# Fitting an antibody Fv to recombinase NinB

This site on NinB poses a problem of mixed chemistry. Acidic and basic side chains lie close together across its helices and loops, with proline, leucine and tyrosine among them. A binder has to cover the nonpolar surface while leaving the charges either partnered or in water.

Target sequence: MPSRVIRAPDDLAALGRLLFALERPFTVEWRKGADRSHAQNRLMWEWAGQFASQMGDRNAGEVQAEWKLTIGVPILRAENDAFRLFYDKALKPLAYPEKLAAMEYVPVTSQMTVPQMRAFMDAIQRQGAEQGVSLTDPEAAR

Starting Fv: VH: QVQLVQSGAEVKKPGSSVKVSCKASGGFLKYNPISWVRQAPGQGLEWMGSILLAEDSINYAQKFQGRVTITADESTSTAYMELSSLRSEDTAVYYCARAVHIGLGHWGQGTLVTVSS VL: DIQMTQSPSSVSASVGDRVTITCRASQGVRNFLNWYQQKPGKAPKLLIYAINNLHSGVPSRFSGSGSGTDFTLTISSLQPEDFATYYCQQNSTRSTFGQGTKVEIK

A model of the two together, with the target as the first chain:
């Protein structure tokens, strides 16, 4: 599910335009505060696009689902007992394609601590290097 | 690109076992399922099982349950399929294949296993 | 296990023809349905995954459709390199392939 952090009135206006274009009916949820760093979430989306473009065999959404399932879930399961119990009971018994489809709805990165998110992003870069994919931060000063 | 290189052809006697290897380039072994698919001469494709190392998940086709063992070694980037109690009808080309999303997008070159007395 | 039944067993066709191959599952497989092409002596090649997504490098004359238990692979204008055997696959916990459909020169 897509999400946005609203920090200024212009962010709210952009959200309104996006919601107007959605096919009805739909559900919207909101809450106070930021759930995670917008910059890290944007970088992960950027990297999924870069990975998909360089590999050429699947789209960015498919890449993200694979990363969530094969990198994100192991990180959370190792360090978050509640997530482990939920995952092992509800999702682990499912077929691989069902687990991938579920990753659209499972809050993997939003549940991560800062160190866990760093480990997640580092593992993605390591996978990229192993597979010959160059992942860059377009906003980095280098 | 992803390359899956399988071990060479084998000739086996009935009742013995065979272990076929599948070496994957780089980190391609860990993050997506590796499946084993066989094809007897003149016949169709037959799925045998799969392994996903990141999930410690192994699944076998019902027909092969109890006779097939699928393993993988991340340190050597190699998956293995062992089929025991061989019969003449097990003569086939054995393929390993790696998933791209939910389809088998990368295939090894195949390993001919011939079972004859 | 889920059984996959392809029809026809073979198709005799000419270059430029529209070819339609069907695949029926014994029970619902959601969108976990893939299509493969295989030429003699070669490993299979993924054409389409998840009903209708073309794999990298697959020409746009290939398309897939269907839902639930009934699925179709279509080649809109058959080319000489398309003479091959085609397989559908459902990819659940215990995957299964259809028996194959051979597309031959008329």
């Amino acid at each position: 599910m897509p999400s946005r952090v609203i920090r200024a009135p212009d962010d709210l206006a952009a959200l309104g335009r996006l919601l107007f274009a959605l096919e009805r009916p739909f559900t919207v949820e909101w809450r106070k505060g930021a759930d995670r760093s917008h910059a890290q979430n944007r970088l992960m989306w950027e990297w999924a696009g870069q990975f998909a473009s360089q590999m050429g065999d699947r789209n960015a959404g498919e890449v993200q689902a694979e990363w969530k399932l094969t990198i994100g879930v192991p990180i959370l399961r190792a360090e978050n007992d509640a997530f482990r119990l939920f995952y092992d009971k509800a999702l682990k018994p499912l077929a691989y394609p069902e687990k991938l489809a579920a990753m659209e709805y499972v809050p993997v990165t939003s549940q991560m601590t800062v160190p866990q998110m760093r480990a997640f992003m580092d593992a993605i870069q390591r996978q990229g290097a192993e597979q010959g994919v160059s992942l860059t931060d377009p906003e980095a000063a280098r | 690109q992803v390359q899956l290189v399988q071990s060479g052809a084998e000739v086996k006697k009935p009742g013995s076992s065979v272990k076929v290897s599948c070496k994957a380039s780089g980190g391609f072994l860990k993050y997506n399922p590796i499946s084993w698919v066989r094809q007897a001469p003149g016949q169709g494709l037959e799925w045998m099982g799969s392994i996903l190392l990141a999930e410690d998940s192994i699944n076998y086709a019902q027909k092969f349950q109890g006779r097939v063992t699928i393993t993988a070694d991340e340190s050597t980037s190699t998956a293995y399929m062992e089929l025991s109690s061989l019969r003449s009808e097990d003569t086939a080309v054995y393929y390993c294949a790696r998933a791209v999303h939910i389809g088998l997008g990368h295939w090894g070159q195949g390993t001919l296993v011939t079972v004859s007395s | 296990d889920i059984q996959m039944t392809q029809s026809p067993s073979s198709v005799s066709a000419s270059v430029g023809d529209r070819v339609t191959i069907t695949c029926r599952a014994s029970q619902g497989v959601r969108n976990f349905l893939n299509w493969y092409q295989q030429k003699p002596g070669k490993a299979p090649k993924l054409l389409i995954y998840a009903i209708n997504n073309l794999h990298s490098g697959v020409p746009s004359r290939f398309s897939g459709s269907g839902s639930g238990t009934d699925f179709t692979l279509t080649i809109s204008s058959l080319q000489p390199e398309d003479f091959a055997t085609y397989y559908c696959q459902q990819n659940s916990t215990r995957s299964t392939f259809g028996q194959g459909t051979k597309v031959e020169i008329k």

All structures and binding effects here come from computational prediction, with no laboratory test behind them. Numbering is sequential along each chain. Binder residues are marked VH or VL, and unmarked residues belong to the target. Each variant is built on the running best and compared with it, beginning with the starting Fv.

## The loops of both chains

Up, down or flat: how does the variant with VH H101Y and VL F32L affect binding?

Prediction: down. In CDR-H3, the tyrosine keeps the histidine's contacts with E62 and L100 and its backbone hydrogen bond to E66. In CDR-L1, leucine still meets P97 and E98, though it may cover them less well than a flat ring. Elsewhere, VH Y31 leaves Q127 and VH A54 leaves T70. Neither swap can be blamed alone.

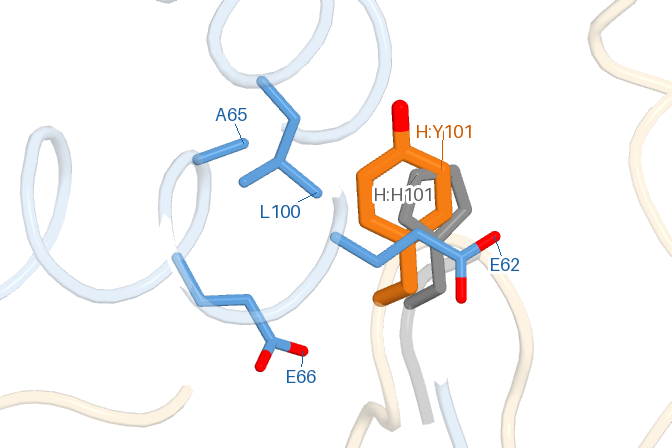
VH H101Y near target E62, E66 and L100, with the old side chain gray, the new one orange and target residues blue. Throughout, dashed lines are the polar contacts of just the one model drawn; the discussion ignores those that don't recur across predictions.

Is binding increased, decreased or unchanged by VH Y31L with VH E55M?

Prediction: decreased. The CDR-H1 leucine retains I71 and Q127 and adds T70. In CDR-H2, methionine lies against L69 and Y87 but cannot reproduce the glutamate's hydrogen bond to Y87 or its salt bridge to K99. Losing these polar links is the likeliest cost.

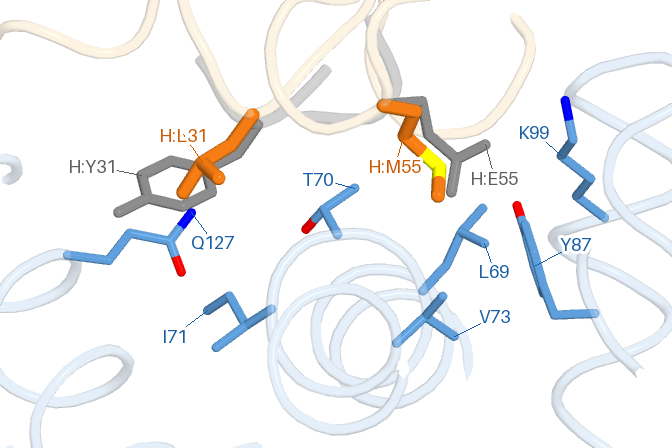
VH Y31L and VH E55M among target L69, T70, I71, Y87, K99 and Q127.

Is the pairing of VH I102V and VL Y49H deleterious to binding?

Prediction: yes, deleterious. The shorter CDR-H3 valine still reaches P97. In the VL framework, histidine preserves the hydrogen bond to E62 but rests against R58 instead. The VH Y31 contact with Q127 and the VH A54 contact with T70 drop out. A looser fit is plausible, but no single cause stands out.

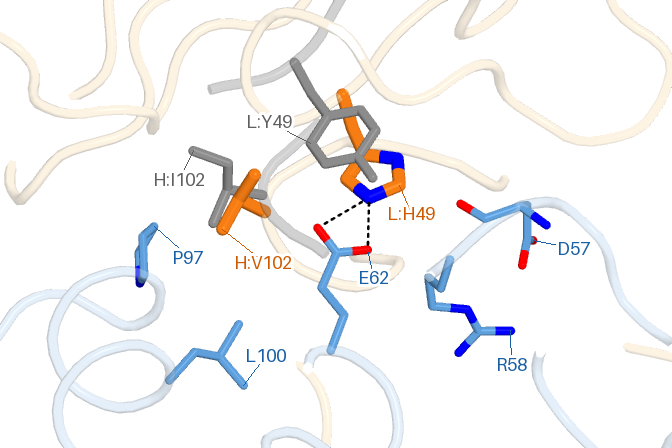
VL Y49H and VH I102V beside target R58, E62 and P97.

In which direction do VH V100K and VL S56H push binding?

Prediction: sharply downward. The CDR-H3 valine sits against D57. Lysine forms a salt bridge there but also brings positive charge close to R58, which may cancel the benefit. In CDR-L2, histidine touches G56 and D57 without the serine's hydrogen bond to the G56 backbone. VH again loses its Y31 contact with Q127 and its A54 contact with T70.

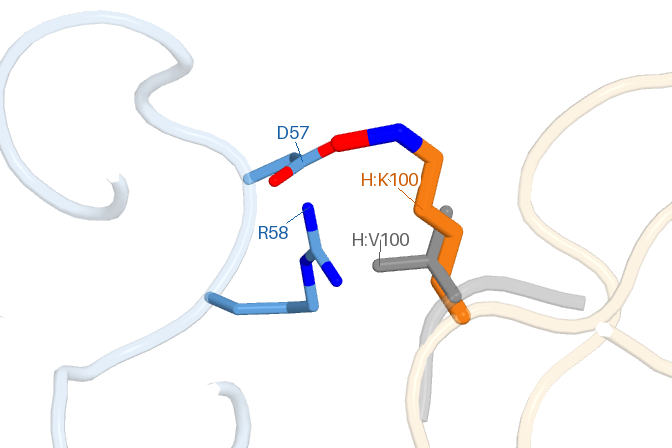
VH V100K beside target D57 and R58.

Do VL Y49F and VL N91F send binding up, down or leave it flat?

Prediction: far down. Without its hydroxyl, VL residue 49 touches E62 but no longer hydrogen-bonds to it. In CDR-L3, phenylalanine meets P97 just as asparagine does, so its extra bulk finds no new partner and may crowd the interface. The pair does not separate these possible costs.

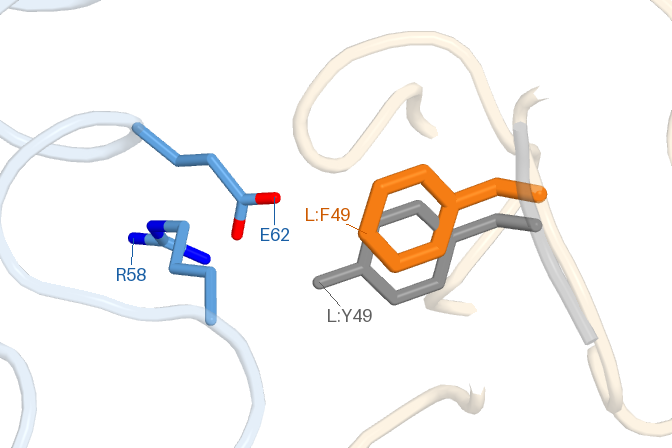
VL Y49F beside target R58 and E62.

## Around CDR-H1 and CDR-H2

How would you classify binding with VH I34F and VH E55D: increased, decreased or unchanged?

Prediction: increased, and this variant becomes the running best. Aspartate keeps the hydrogen bond to Y87 and the salt bridge to K99, and adds a backbone hydrogen bond with K92. VH D56 now pairs with R77, VH S57 bonds to K99 and VH Y31 bonds to E130, although VL S56 releases G56.

The shorter acid may seat CDR-H2 closer to the target's basic side chains. VH residue 34 has no lasting target contact in either form, but it could reshape CDR-H1, so credit stays with the pair.

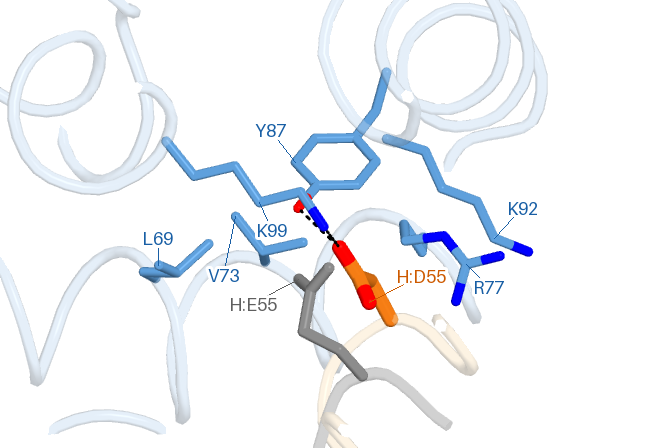
VH E55D among target R77, Y87, K92 and K99.

Are VH A54F and VH R98T together deleterious to binding?

Prediction: no, they are about neutral. Phenylalanine extends the alanine's T70 contact to L69 and Y96. In CDR-H3, arginine only grazes Q131, and threonine has no lasting partner. VH Y31 loses its bond to E130, which may offset the added nonpolar contact.

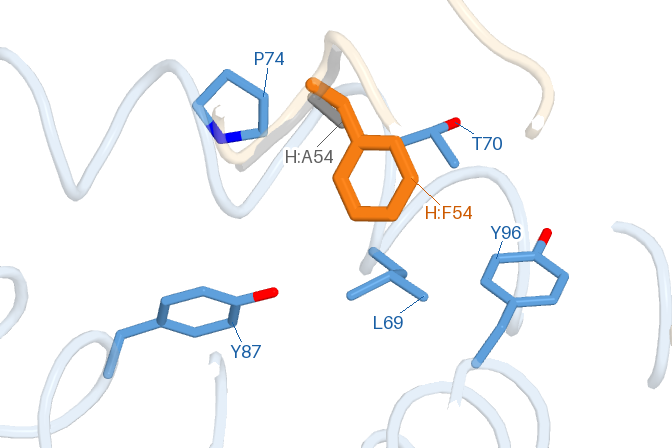
VH A54F near target L69, T70 and Y96.

Which way do VH G27T and VH F28N push binding?

Prediction: nowhere; it stays about level. VH residue 27 only skims the target as either glycine or threonine. Asparagine gives up the phenylalanine's contact with Q131 and just brushes E130, while VH Y31 leaves I71. This edge of CDR-H1 appears to contribute little.

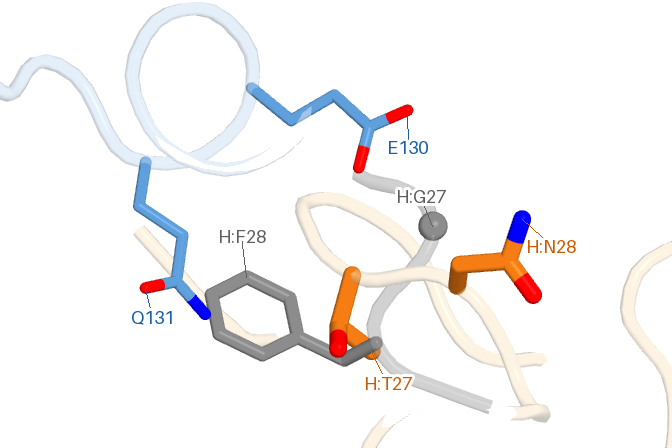
VH F28N and VH G27T beside target E130 and Q131.

## Around the target's acidic patches

Up, down or flat: what do VL F32Y and VL Y49D do to binding?

Prediction: flat. Tyrosine preserves the ring against P97 and E98. Aspartate, a poor partner for another acid, loses contact with E62, while VL S56 regains its bond to G56. The bond to E62 thus looks dispensable here, which shifts suspicion toward VL N91F in the earlier variant, though that one has a different background.

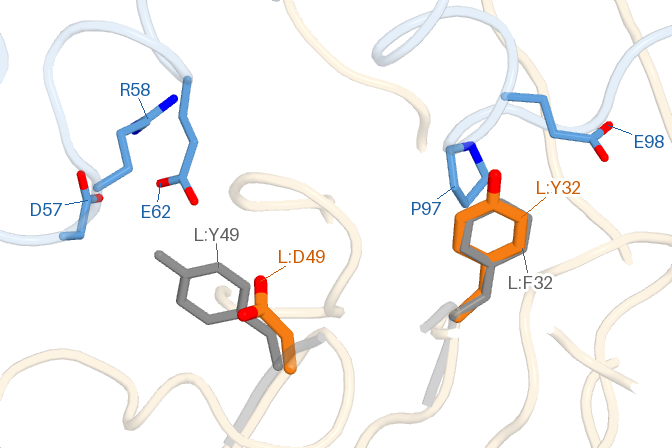
VL F32Y and VL Y49D near target E62, P97 and E98.

Is binding increased, decreased or unchanged with VH A54L and VH V100G?

Prediction: greatly decreased. Leucine adds L69 to the T70 contact, but glycine abandons D57 and only grazes E66. VH H101 trades its backbone hydrogen bond to E66 for one from its side chain, VH D56 loses R77, and VH Y31 leaves I71. A more flexible CDR-H3 or an awkwardly seated leucine could be responsible.

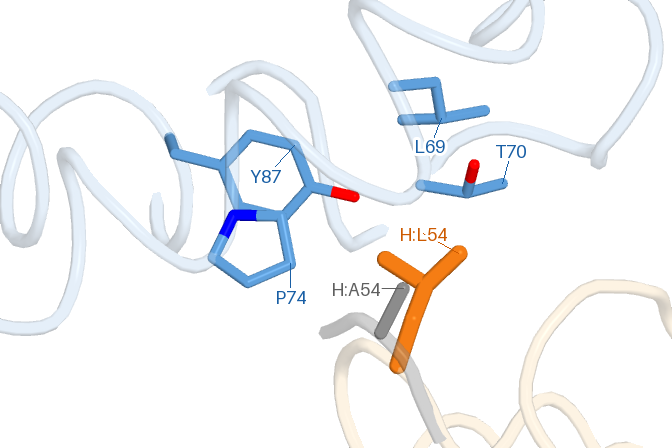
VH A54L near target L69, T70 and P74.

Is it deleterious to binding to combine VH V100T with VL Y49S?

Prediction: no, it is roughly neutral. Threonine has valine's branched shape and stays against D57. Serine falls short of E62, while VH H101 gains a hydrogen bond to E66. Again the running best appears to tolerate losing VL Y49.

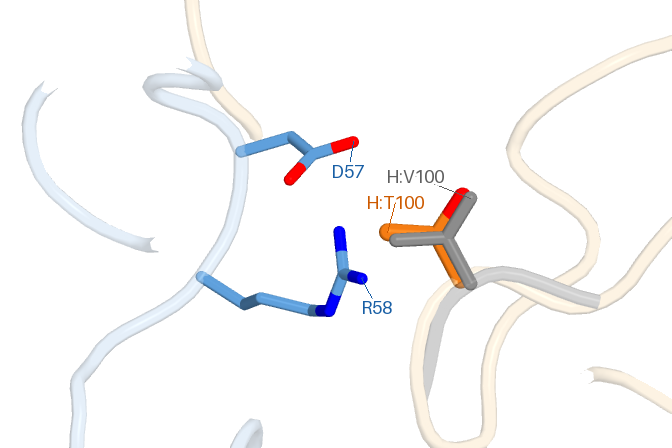
VH V100T beside target D57 and R58.

In which direction do VH H101L and VL F32Y move binding?

Prediction: it stays put. Leucine lies against E62 and E66 and keeps the backbone bond to E66, which needs no particular side chain. Tyrosine again covers P97 and E98. VL Y49 and VL H55 gain hydrogen bonds to D57, perhaps compensating as VH V100 leaves that residue and VH Y31 loses Q127 and E130.

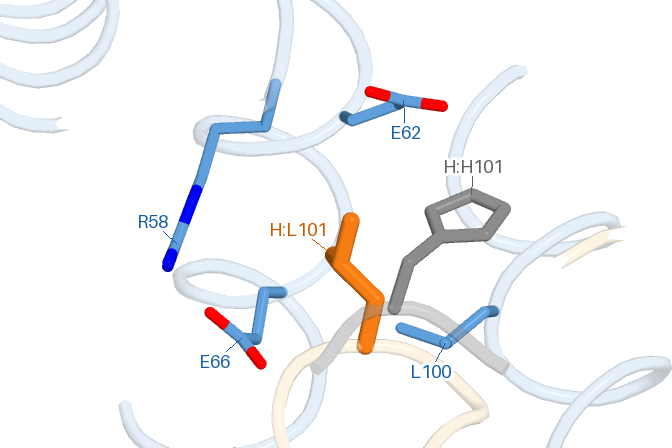
VH H101L among target R58, E62, E66 and L100.

## Along the helical face

Does binding go up, down or stay flat with VH Y31W and VH L52F?

Prediction: flat. Tryptophan keeps I71 and trades Q127 and E130 for T70, including a backbone hydrogen bond. The CDR-H2 phenylalanine adds L69 and T70 to the leucine's Y96 contact. Meanwhile VH F28 leaves Q131 and VH V100 leaves D57, so the larger rings seem only to redistribute contact.

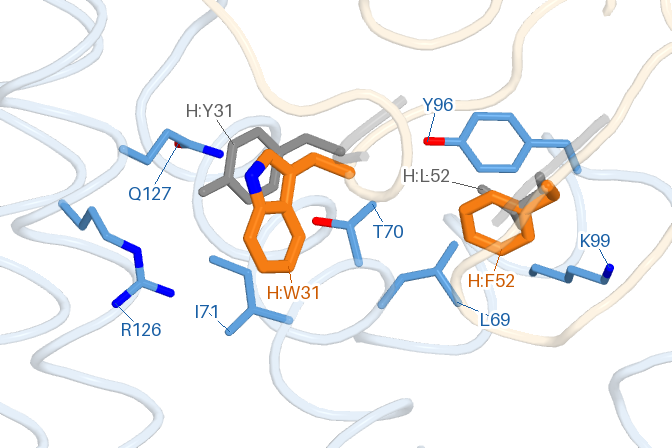
VH Y31W and VH L52F near target L69, T70, I71, Y96 and Q127.

How would you classify binding with VH Y31F and VL S56R: increased, decreased or unchanged?

Prediction: essentially unchanged. Phenylalanine rests on T70 and I71, giving up Q127 and the hydroxyl's bond to E130. Arginine keeps the serine's D57 contact, adds G56 and bonds to the M55 backbone. Either the changes balance or the E130 bond matters little.

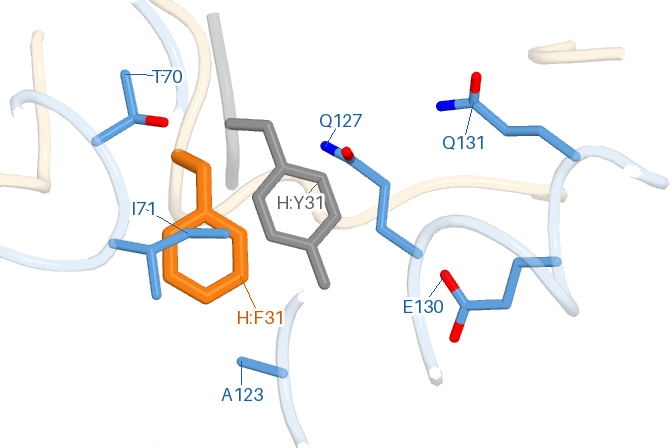
VH Y31F near target T70, I71, Q127 and E130.

Is the variant with VH A54L and VH I102W deleterious to binding?

Prediction: yes, strongly. Leucine adds L69 and a backbone hydrogen bond with R77, while tryptophan, like isoleucine, meets only P97. VH H101 loses its backbone bond to E66, VH V100 leaves D57, and VH Y31 leaves I71.

Both variants containing VH A54L lose that E66 bond and fall steeply, but neither isolates the swap. Since phenylalanine is tolerated there, any fault would more likely lie in leucine's branched shape than in its size.

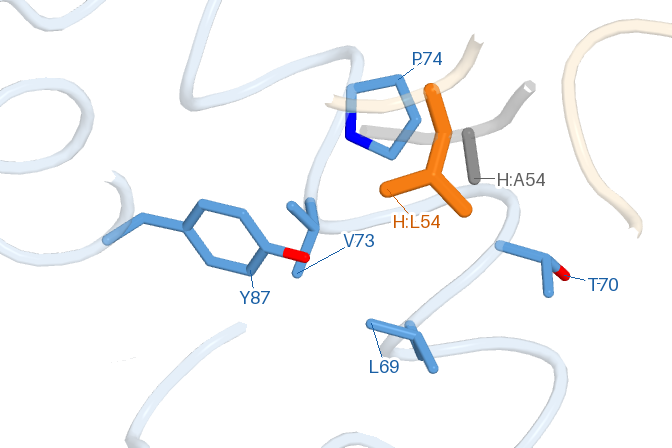
VH A54L near target L69, T70, V73 and P74.

Which way do VH N32S and VH H101Y push binding?

Prediction: upward, giving a new running best. In CDR-H1, serine drops the asparagine's hydrogen bond to E66 and only brushes Y96. Tyrosine keeps E62 and the backbone bond to E66, and reaches L100, which histidine has ceased to touch in this background. VH V100 gains R58.

The smaller serine may let the larger ring settle. VH H101Y also appears in the unfavorable opening variant, so its value may depend on its companions, or VH N32S may supply the gain.

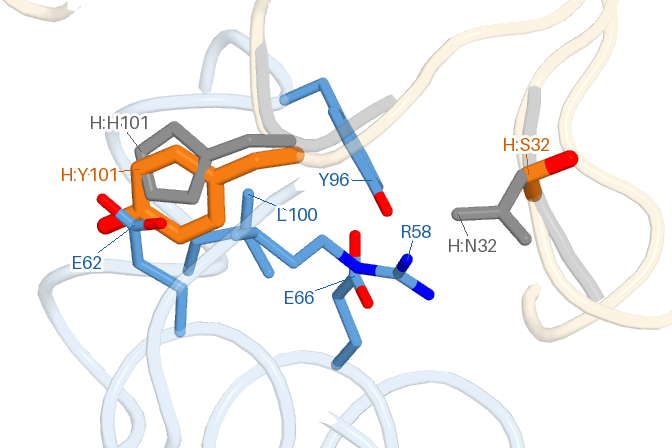
VH H101Y and VH N32S among target E62, E66, Y96 and L100.

## The whole interface

The best design overall carries VH N32S, I34F, E55D and H101Y, with VL unchanged. It is predicted to bind far better than the starting Fv, and its modelled interface is assigned high confidence.

Final Fv: VH: QVQLVQSGAEVKKPGSSVKVSCKASGGFLKYSPFSWVRQAPGQGLEWMGSILLADDSINYAQKFQGRVTITADESTSTAYMELSSLRSEDTAVYYCARAVYIGLGHWGQGTLVTVSS VL: DIQMTQSPSSVSASVGDRVTITCRASQGVRNFLNWYQQKPGKAPKLLIYAINNLHSGVPSRFSGSGSGTDFTLTISSLQPEDFATYYCQQNSTRSTFGQGTKVEIK

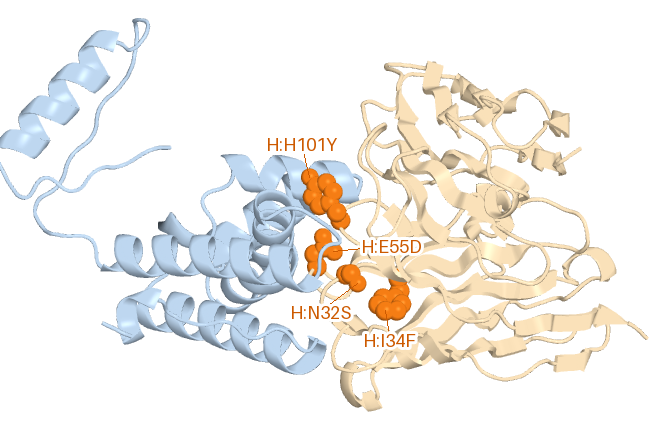
The final complex, with the target pale blue, the binder pale orange and side chains that differ from the start as orange spheres.

The predictions favor an acidic, polar CDR-H2: VH D55 engaging Y87, K92 and K99, VH D56 paired with R77, and VH S57 bonded to K99. In CDR-H3, they favor a small branched residue at VH 100 beside D57, an intact backbone bond from VH 101 to E66, and isoleucine at VH 102 against P97. Tyrosine at VH 101 does well alongside serine at VH 32. Aromatic rings suit VH 31, against I71, and VL 32, over P97 and E98. VH 27, VH 28 and VL 49 appear more forgiving.

The predictions caution against methionine at VH 55, lysine or glycine at VH 100, leucine at VH 54, and large rings at VH 102 or VL 91. Each warning rests on paired swaps, so these are suspects rather than established causes.